# Nanobody design review: a Vibrio DUF413 protein

The target is a DUF413 domain-containing protein from Vibrio.

Target sequence: MSDIEVRVGQKRFFDNKKFPRGFGKSGDFTLVEADLLTTYGETLNSLQHGELEPENSEEKHFLKVLENPGKAKTKLEKVWLKYHKIAYGRRTFHTLHTMSKQSEDEESDDVVTIDDE

Starting nanobody, numbered sequentially along the chain: EVQLLESGGGEVQPGGSLRLSCAASGFTIWLLAMSWYRQAPGKQREWVSTINPRGSTYYAESVKGRFTISRDNAKNTLYLQMSSLRAEDTAVYYCAKAKPGTLGDHPPESDMDYWGQGTLVTVKP

Structure prediction before any mutation:
Amino acid sequence: MSDIEVRVGQKRFFDNKKFPRGFGKSGDFTLVEADLLTTYGETLNSLQHGELEPENSEEKHFLKVLENPGKAKTKLEKVWLKYHKIAYGRRTFHTLHTMSKQSEDEESDDVVTIDDE
Amino acid sequence: EVQLLESGGGEVQPGGSLRLSCAASGFTIWLLAMSWYRQAPGKQREWVSTINPRGSTYYAESVKGRFTISRDNAKNTLYLQMSSLRAEDTAVYYCAKAKPGTLGDHPPESDMDYWGQGTLVTVKP
């Protein structure tokens, strides 16, 4: 039995700012990982932001994983952590803006600064 | 074990700027809501700003347009950039971590489960 107890989202989950071509075409995720994000991401996002109360043990465990990522045990939990690390794990590259124009939330423009103090 | 260590406080002239830092350990700051609070002598601690896991930022009315909350996820560090400082901004500033699953736009103070020791900001008269 590989049923996931986390509720399926009421709509498909996307992140058009960080993944404008979708999760599956980004090169960062397998098809299985992209499907998990699309199917469950709205529920996980709502749980993470307190917009939805957990209803079962897997959803409660997901909240514990947010506080302690080393406790992640399901593929869904691991793919959510991977998504957040890629999307929000900011790295300073001296040519970041020349590689990607999809990200419009970057704080620095074309100034070549490697100091983000 | 969760630890939060604030730094960057000090004395500044009115209209000046400071950047506060909060080095976090024992958890990942970009997975949870993080907030700044402040407490002036003899007053209740008041909410200043929150950043949620999605990177959305929220501010108390008294600081909007002057303060900017941000984070450096590689350093697991939260920041508060303060500009146009006024005498009423004099306070001890605290970094706080929210419980998982807390509303990120203005979490109740009671949902903050770990606090730093604070850093003093003094705006000279």
């Amino acid at each position: 039995m590989s049923d996931i107890e986390v509720r399926v989202g009421q709509k498909r989950f996307f992140d058009n700012k960080k993944f404008p071509r979708g999760f599956g075409k980004s090169g960062d995720f397998t098809l299985v990982e992209a499907d998990l994000l699309t199917t469950y991401g709205e529920t996980l996002n709502s749980l993470q932001h307190g917009e939805l109360e957990p209803e079962n043990s897997e959803e409660k465990h997901f909240l514990k994983v947010l506080e302690n990522p080393g406790k992640a045990k399901t593929k869904l939990e691991k793919v959510w952590l991977k998504y957040h690390k890629i999307a929000y794990g900011r790295r300073t590259f001296h040519t970041l803006h020349t590689m990607s124009k999809q990200s419009e939330d970057e704080e620095s423009d074309d100034v070549v600064t490697i100091d983000d103090e | 074990e969760v630890q939060l260590l604030e730094s960057g406080g000090g004395e500044v002239q009115p209209g000046g700027s400071l950047r506060l830092s909060c080095a976090a350990s024992g958890f990942t700051i970009w997975l949870l809501a993080m907030s700044w609070y402040r407490q002036a002598p003899g007053k209740q601690r008041e909410w200043v700003s929150t950043i949620n896991p999605r990177g959305s930022t929220y501010y108390a009315e008294s600081v909007k347009g002057r303060f900017t909350i941000s984070r450096d996820n590689a350093k697991n560090t939260l920041y508060l950039q303060m500009s146009s400082l006024r005498a009423e901004d004099t306070a001890v500033y605290y970094c706080a971590k929210a419980k998982p699953g807390t509303l990120g736009d203005h979490p109740p103070e009671s949902d903050m489960d770990y606090w730093g020791q604070g850093t003093l900001v003094t705006v000279k008269p």

All structures and outcomes here come from computation, and none reflects a measured affinity.

## Gly101Ala

Adding a methyl group at Gly101, in the binder's CDR3, gives a far poorer predicted binder than the starting design, which remains the reference. The glycine grazes target Leu47, Gln48, His49, Gly50 and Leu63, whereas the alanine design cannot be placed reliably on the target. The loop may need glycine's small size or its backbone freedom here.

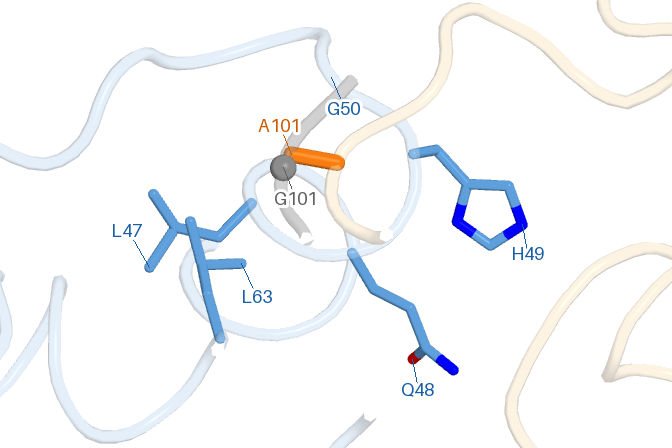
Gly101Ala, with the old residue in gray, the new in orange, and target Leu47, Gln48, His49, Gly50 and Leu63 in blue. These views use one predicted model apiece and draw its polar contacts as dashes; the text follows the consensus of the predictions, so the two can differ.

## Asp113Arg

With the charge reversed at CDR3 position 113, the design ranks far worse. Asp113 sits near the like-charged target Glu67, and arginine turns that apparent repulsion into a salt bridge. Binder Leu32 also reaches Glu67, and binder Gly101 gains a backbone hydrogen bond with target Gln48. However, binder Lys97 loses its own salt bridge to Glu67, suggesting that arginine displaces a more valuable partner.

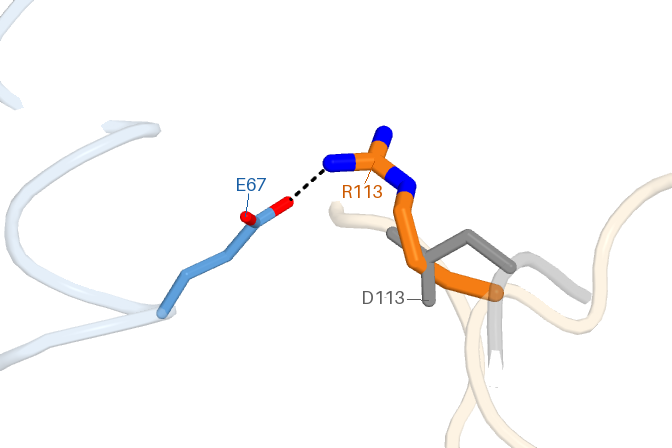
Asp113Arg beside target Glu67.

## Leu31Asn

Leu31Asn, in CDR1, ranks far worse than the reference. Leucine rests against target Leu81 and His84 while its backbone hydrogen-bonds to target Gln48. No dependable binding arrangement emerges with asparagine, whose small polar side chain probably cannot replace that hydrophobic contact.

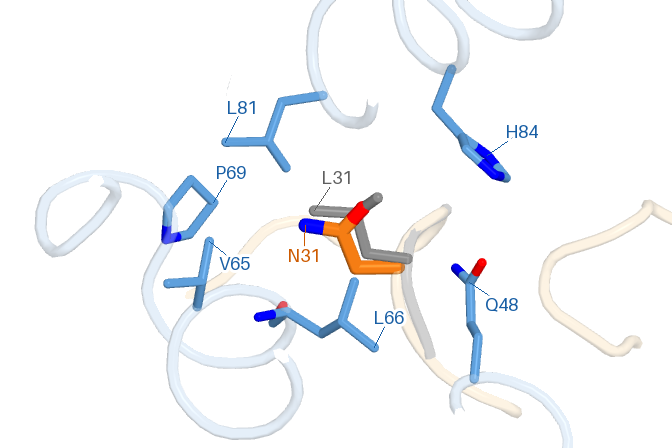
Leu31Asn laid onto the reference pose, near target Gln48, Leu66, Leu81 and His84.

## Lys97Tyr

Tyrosine in place of CDR3 Lys97 makes a much poorer predicted binder. The lysine lies along target Glu67 and pairs with its charge, while the mutant's position on the target is uncertain. A neutral ring cannot form that salt bridge, which is a likely cause of the drop.

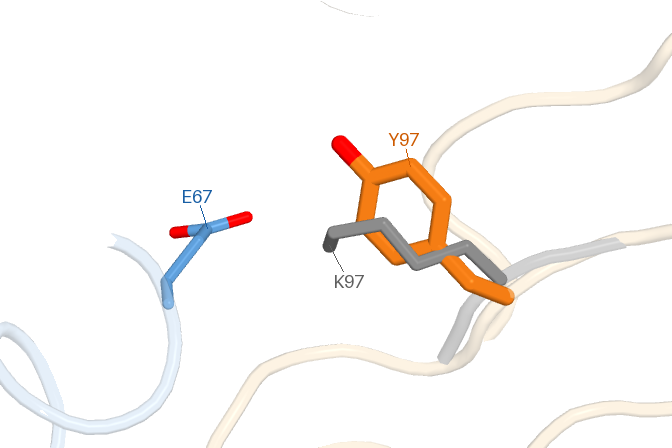
Lys97Tyr next to target Glu67.

## Trp30Met

Trp30Met, in CDR1, ranks better and becomes the reference. Tryptophan contacts target His84; methionine keeps that contact and adds target Lys85 and Tyr88 as the binder shifts. A slim, flexible side chain may follow this helix surface more easily than a rigid indole.

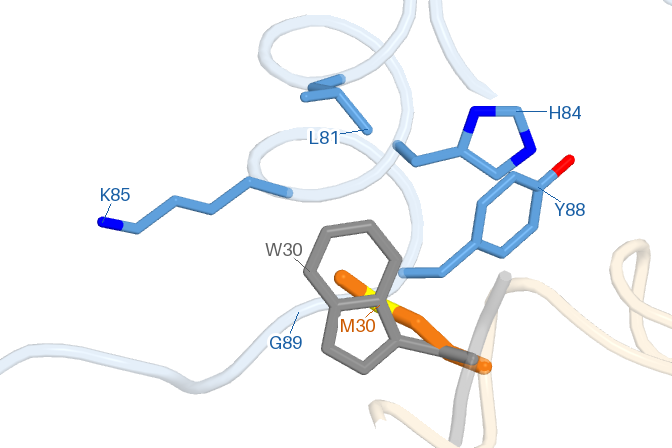
Trp30Met among target Leu81, His84, Lys85, Tyr88 and Gly89.

## Thr102Ile

Changing CDR3 Thr102 to isoleucine leaves the design ranking far worse than the new reference. Threonine brushes target Gln48, His49 and Gly50, but isoleucine only skims Gly50. The binder moves, and its Lys97 no longer lies against target Glu67. The extra bulk may disturb how the loop sits.

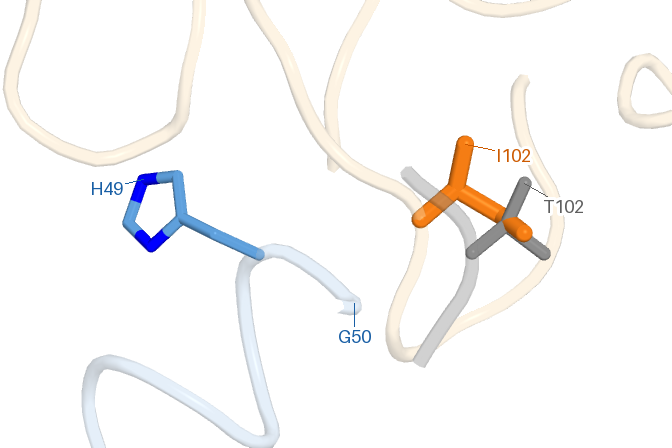
Thr102Ile near target His49 and Gly50.

## Lys99Arg

The CDR3 mutation Lys99Arg yields a poorer predicted binder. The positive charge is preserved, and neither side chain has a consistent partner on the target, so the contacts do not explain the result.

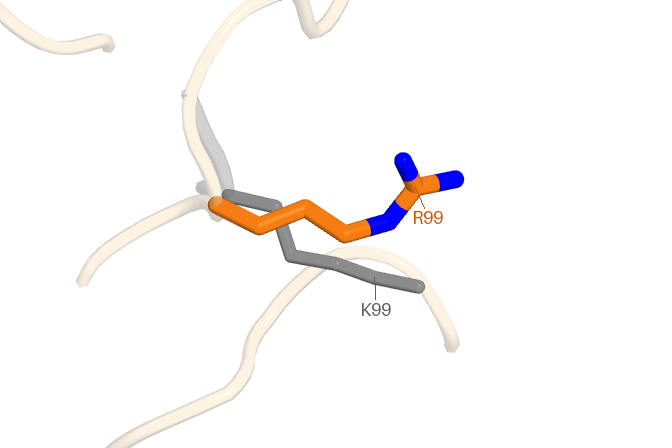
Lys99Arg, with no target residue close enough to be drawn.

## Leu103Arg

Arginine at CDR3 position 103 yields a better predicted binder, and the mutation is carried forward with Met30. Both leucine and arginine lean on target Gly50, although the binder's placement changes. A positive charge might suit the neighborhood of target Glu51, but Arg103 forms no salt bridge, so the cause remains uncertain.

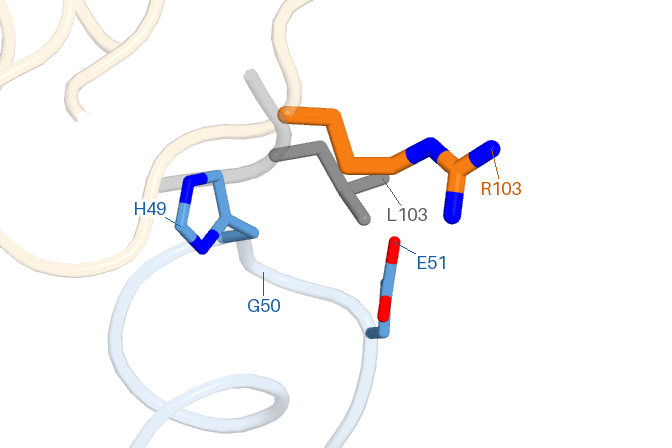
Leu103Arg near target His49, Gly50 and Glu51, with the old binder laid onto the new pose.

## Asn52Asp

The design with Asn52Asp in CDR2 ranks better, so the reference now carries Met30, Asp52 and Arg103. Aspartate meets target His49 as asparagine does, while binder Arg103 loses its contact with target Gly50. Since the side chain's shape hardly changes, the gain may come from charge, which could favor the histidine or help orient binder Arg54.

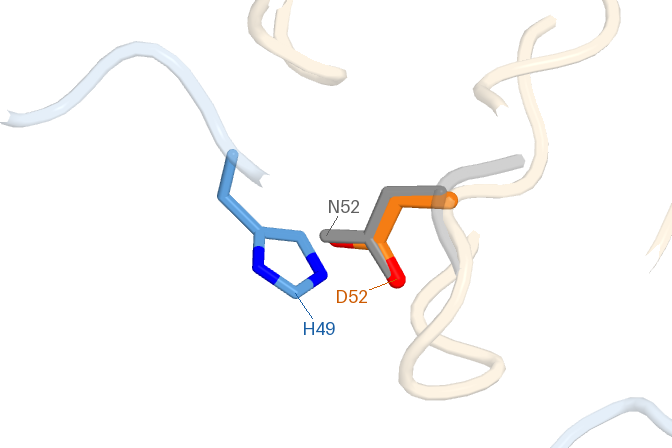
Asn52Asp beside target His49.

## Arg54Asp

Swapping CDR2 Arg54 for aspartate produces a far poorer predicted binder. In the current reference, arginine lies against target His49, hydrogen-bonds to it and forms a salt bridge with target Glu51. Aspartate still touches His49 but loses both polar interactions, and the binder shifts, returning its Arg103 to target Gly50. An acid is probably ill suited to a site near both target Glu51 and binder Asp52.

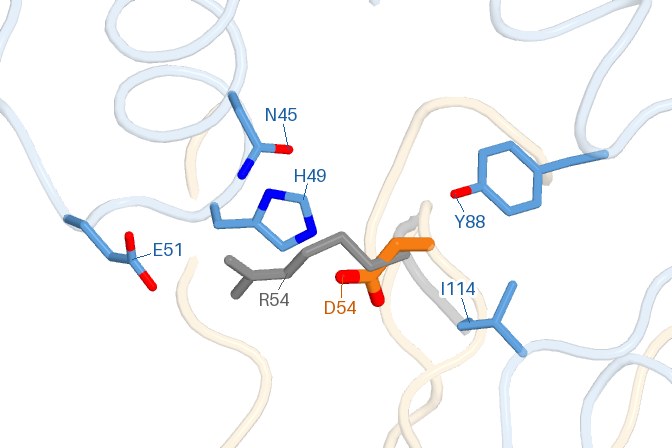
Arg54Asp with target residues including Asn45, His49, Glu51 and Tyr88.

## Gly55His

Gly55His, in CDR2, ranks worse. Glycine makes no lasting contact with the target, whereas histidine reaches target Tyr88. In the altered pose, binder Pro100 gains target Leu66, but binder Arg54 loses its salt bridge to target Glu51. The added contacts seem not to repay the disturbance to CDR2.

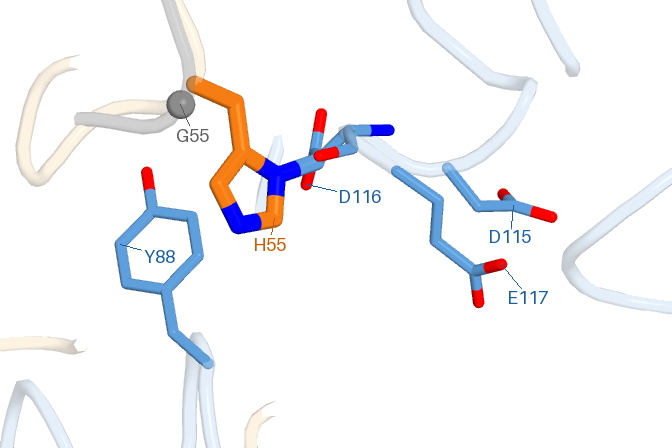
Gly55His with target Tyr88, Asp115, Asp116 and Glu117.

## Gly101Tyr

A tyrosine at CDR3 position 101 ranks far worse than the reference glycine. The ring settles against target Leu63, replacing glycine's light contacts with that residue and the target's Leu47 to Gly50 stretch. Binder Lys97 meanwhile loses its close fit against target Glu67. As with alanine, a side chain here may keep the loop from seating properly.

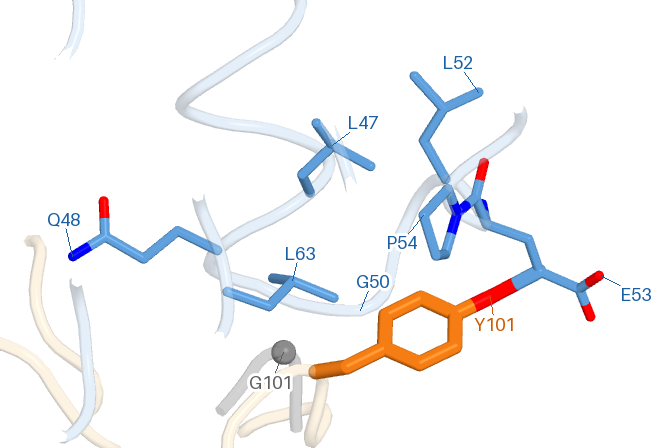
Gly101Tyr among target residues including Leu47, Gln48, Gly50 and Leu63.

## Pro53Tyr

Replacing CDR2 Pro53 with tyrosine gives a much poorer predicted binder. Tyrosine retains proline's contacts with target Gln48 and His49, adds target His84, and hydrogen-bonds to both the backbone and side chain of target Asn45. Binder Pro100 also picks up target Leu66. Yet the salt bridge from binder Arg54 to target Glu51 disappears, so proline's rigidity may matter more, by holding the loop in shape.

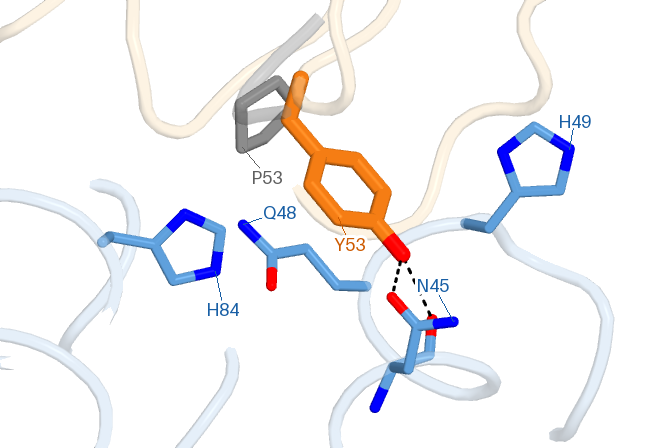
Pro53Tyr with target Asn45, Gln48, His49 and His84.

## Leu32Phe

When CDR1 Leu32 becomes phenylalanine, the design ranks far worse. Leucine contacts target Leu66, and the larger ring extends to target Glu67 as well. The binder repositions, its Gly101 gaining a backbone hydrogen bond with target Gln48 while its Lys97 stops resting against Glu67. The ring plausibly crowds the lysine.

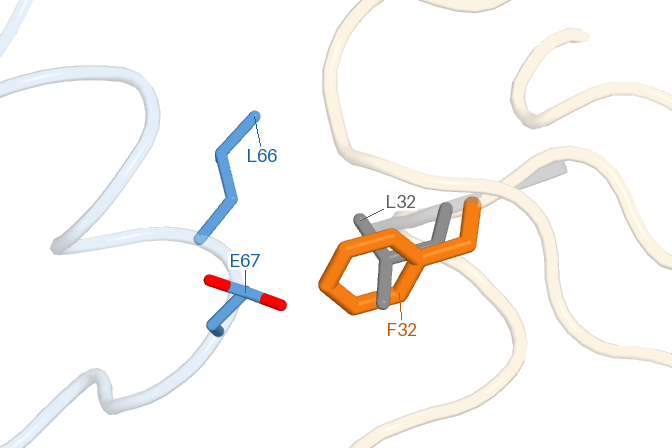
Leu32Phe beside target Leu66 and Glu67.

## Gly101Ile

The Gly101Ile design, mutated in CDR3, is a far poorer predicted binder. Glycine's glancing approach to target Leu47 through Gly50 and Leu63 gives way to a complex that cannot be modelled with confidence. Small, aromatic and branched replacements all fare badly, which points to a need for glycine itself.

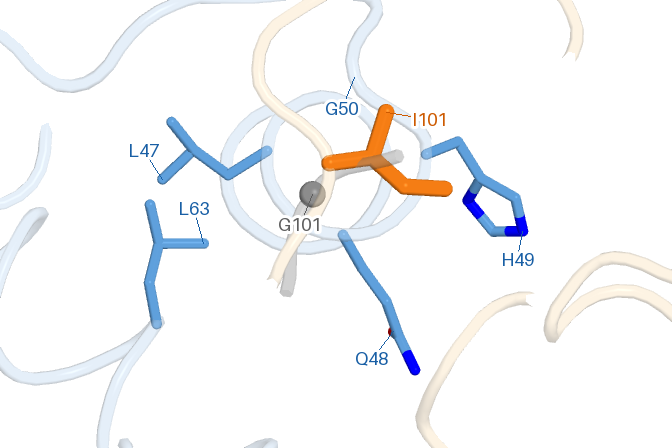
Gly101Ile with target Leu47, Gln48, His49, Gly50 and Leu63.

## Leu31Gly

Removing the side chain of CDR1 Leu31 makes the design rank far worse. In the reference, leucine nestles among target Leu66, Leu81 and His84, with its backbone bonded to target Gln48. With glycine, the binder finds no reliable placement. Glycine could in principle make the same backbone bond, so this result, like that for asparagine, suggests that hydrophobic bulk is needed.

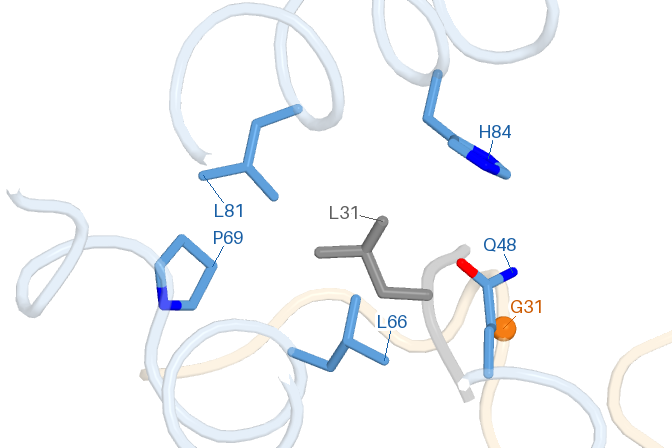
Leu31Gly near target Gln48, Leu66, Pro69, Leu81 and His84.

## Thr102His

Histidine in place of CDR3 Thr102 is a mutation that ranks worse. Both residues make only faint contact with target Gln48, His49 and Gly50, so the contacts offer no explanation. Taken with isoleucine, the result hints that the loop prefers a small residue here.

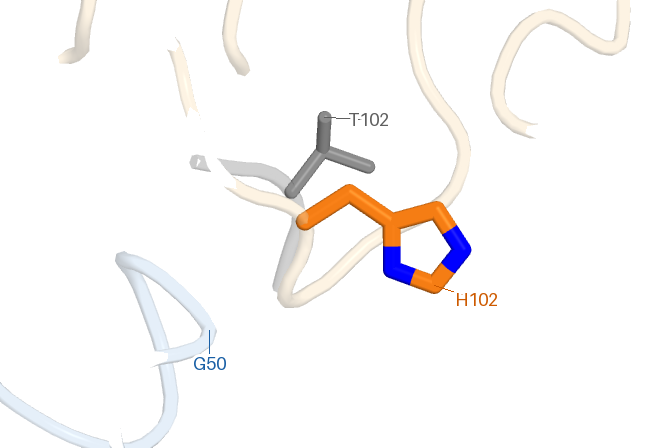
Thr102His next to target Gly50.

## Leu31Tyr

Leu31Tyr, in CDR1, ranks about the same as the reference and is not carried forward. Tyrosine preserves the backbone bond to target Gln48 and the contacts with target Leu66, Leu81 and His84, and it adds target Pro69. As the binder shifts, its Thr28 meets Pro69 and forms a backbone hydrogen bond with target Glu67, which binder Leu32 now touches too.

In exchange, binder Met30 leaves target Tyr88, binder Asp52 leaves target His49, and binder Arg54 loses its salt bridge to target Glu51. Gains and losses appear to cancel. Unlike asparagine or glycine, tyrosine probably offers enough nonpolar surface for this patch.

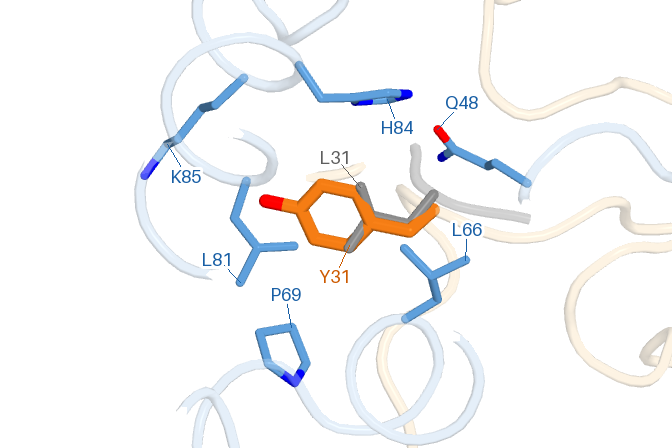
Leu31Tyr among target Gln48, Leu66, Pro69, Leu81, His84 and Lys85.

## Trp30Met, Asn52Asp and Leu103Arg together

The best design carries these three mutations. It is a far better predicted binder than the starting nanobody, and its interface is modelled with confidence.

Final sequence: EVQLLESGGGEVQPGGSLRLSCAASGFTIMLLAMSWYRQAPGKQREWVSTIDPRGSTYYAESVKGRFTISRDNAKNTLYLQMSSLRAEDTAVYYCAKAKPGTRGDHPPESDMDYWGQGTLVTVKP

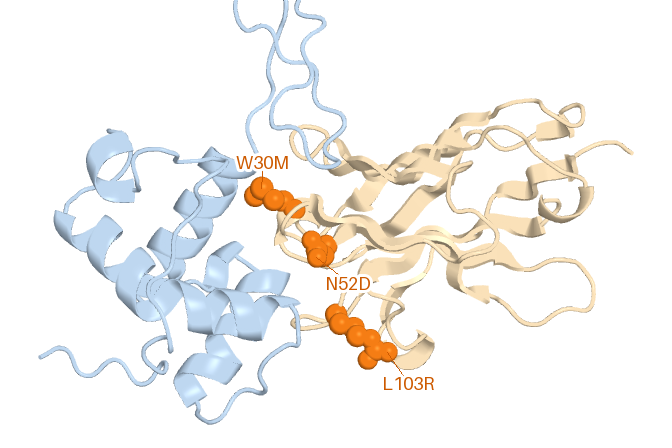
The whole final complex, with the target in pale blue, the binder in pale orange, and the side chains of binder Met30, Asp52 and Arg103 as orange spheres.

## What this target wants from a binder

In CDR1, the predictions favor well-fitted hydrophobic side chains against the target's helices. Flexible methionine is preferred to tryptophan at position 30, along target His84, Lys85 and Tyr88. Position 31 needs bulk against target Leu66, Leu81 and His84: leucine or tyrosine serves, while asparagine and glycine do not. At position 32, leucine suits target Leu66 far better than phenylalanine.

In CDR2, they favor Asp52, Pro53 and Arg54 around target His49, with the arginine's positive charge reaching target Glu51 and glycine retained at position 55. The framework also takes part, with binder Asn73 hydrogen-bonding to the backbone of target Tyr88 and binder Ala74 touching target Arg91, though neither position is tested by mutation.

In CDR3, the favored arrangement pairs Lys97 with target Glu67 and sets the untested Pro100 against target Leu63 and Glu67. Every design that loses the lysine's salt bridge or its close fit ranks far worse. Gly101 is best left without a side chain, and Lys99 and Thr102 outrank their tested replacements. Arginine is preferred to leucine at position 103, despite having no steady contact in the final complex.

The predictions argue against enlarging residues merely to add contacts, since binder positions 32, 53, 55 and 101 all gain contacts that way and still rank worse. They also argue against relieving the like-charge pairing of binder Asp113 with arginine, which costs Lys97 its salt bridge to target Glu67.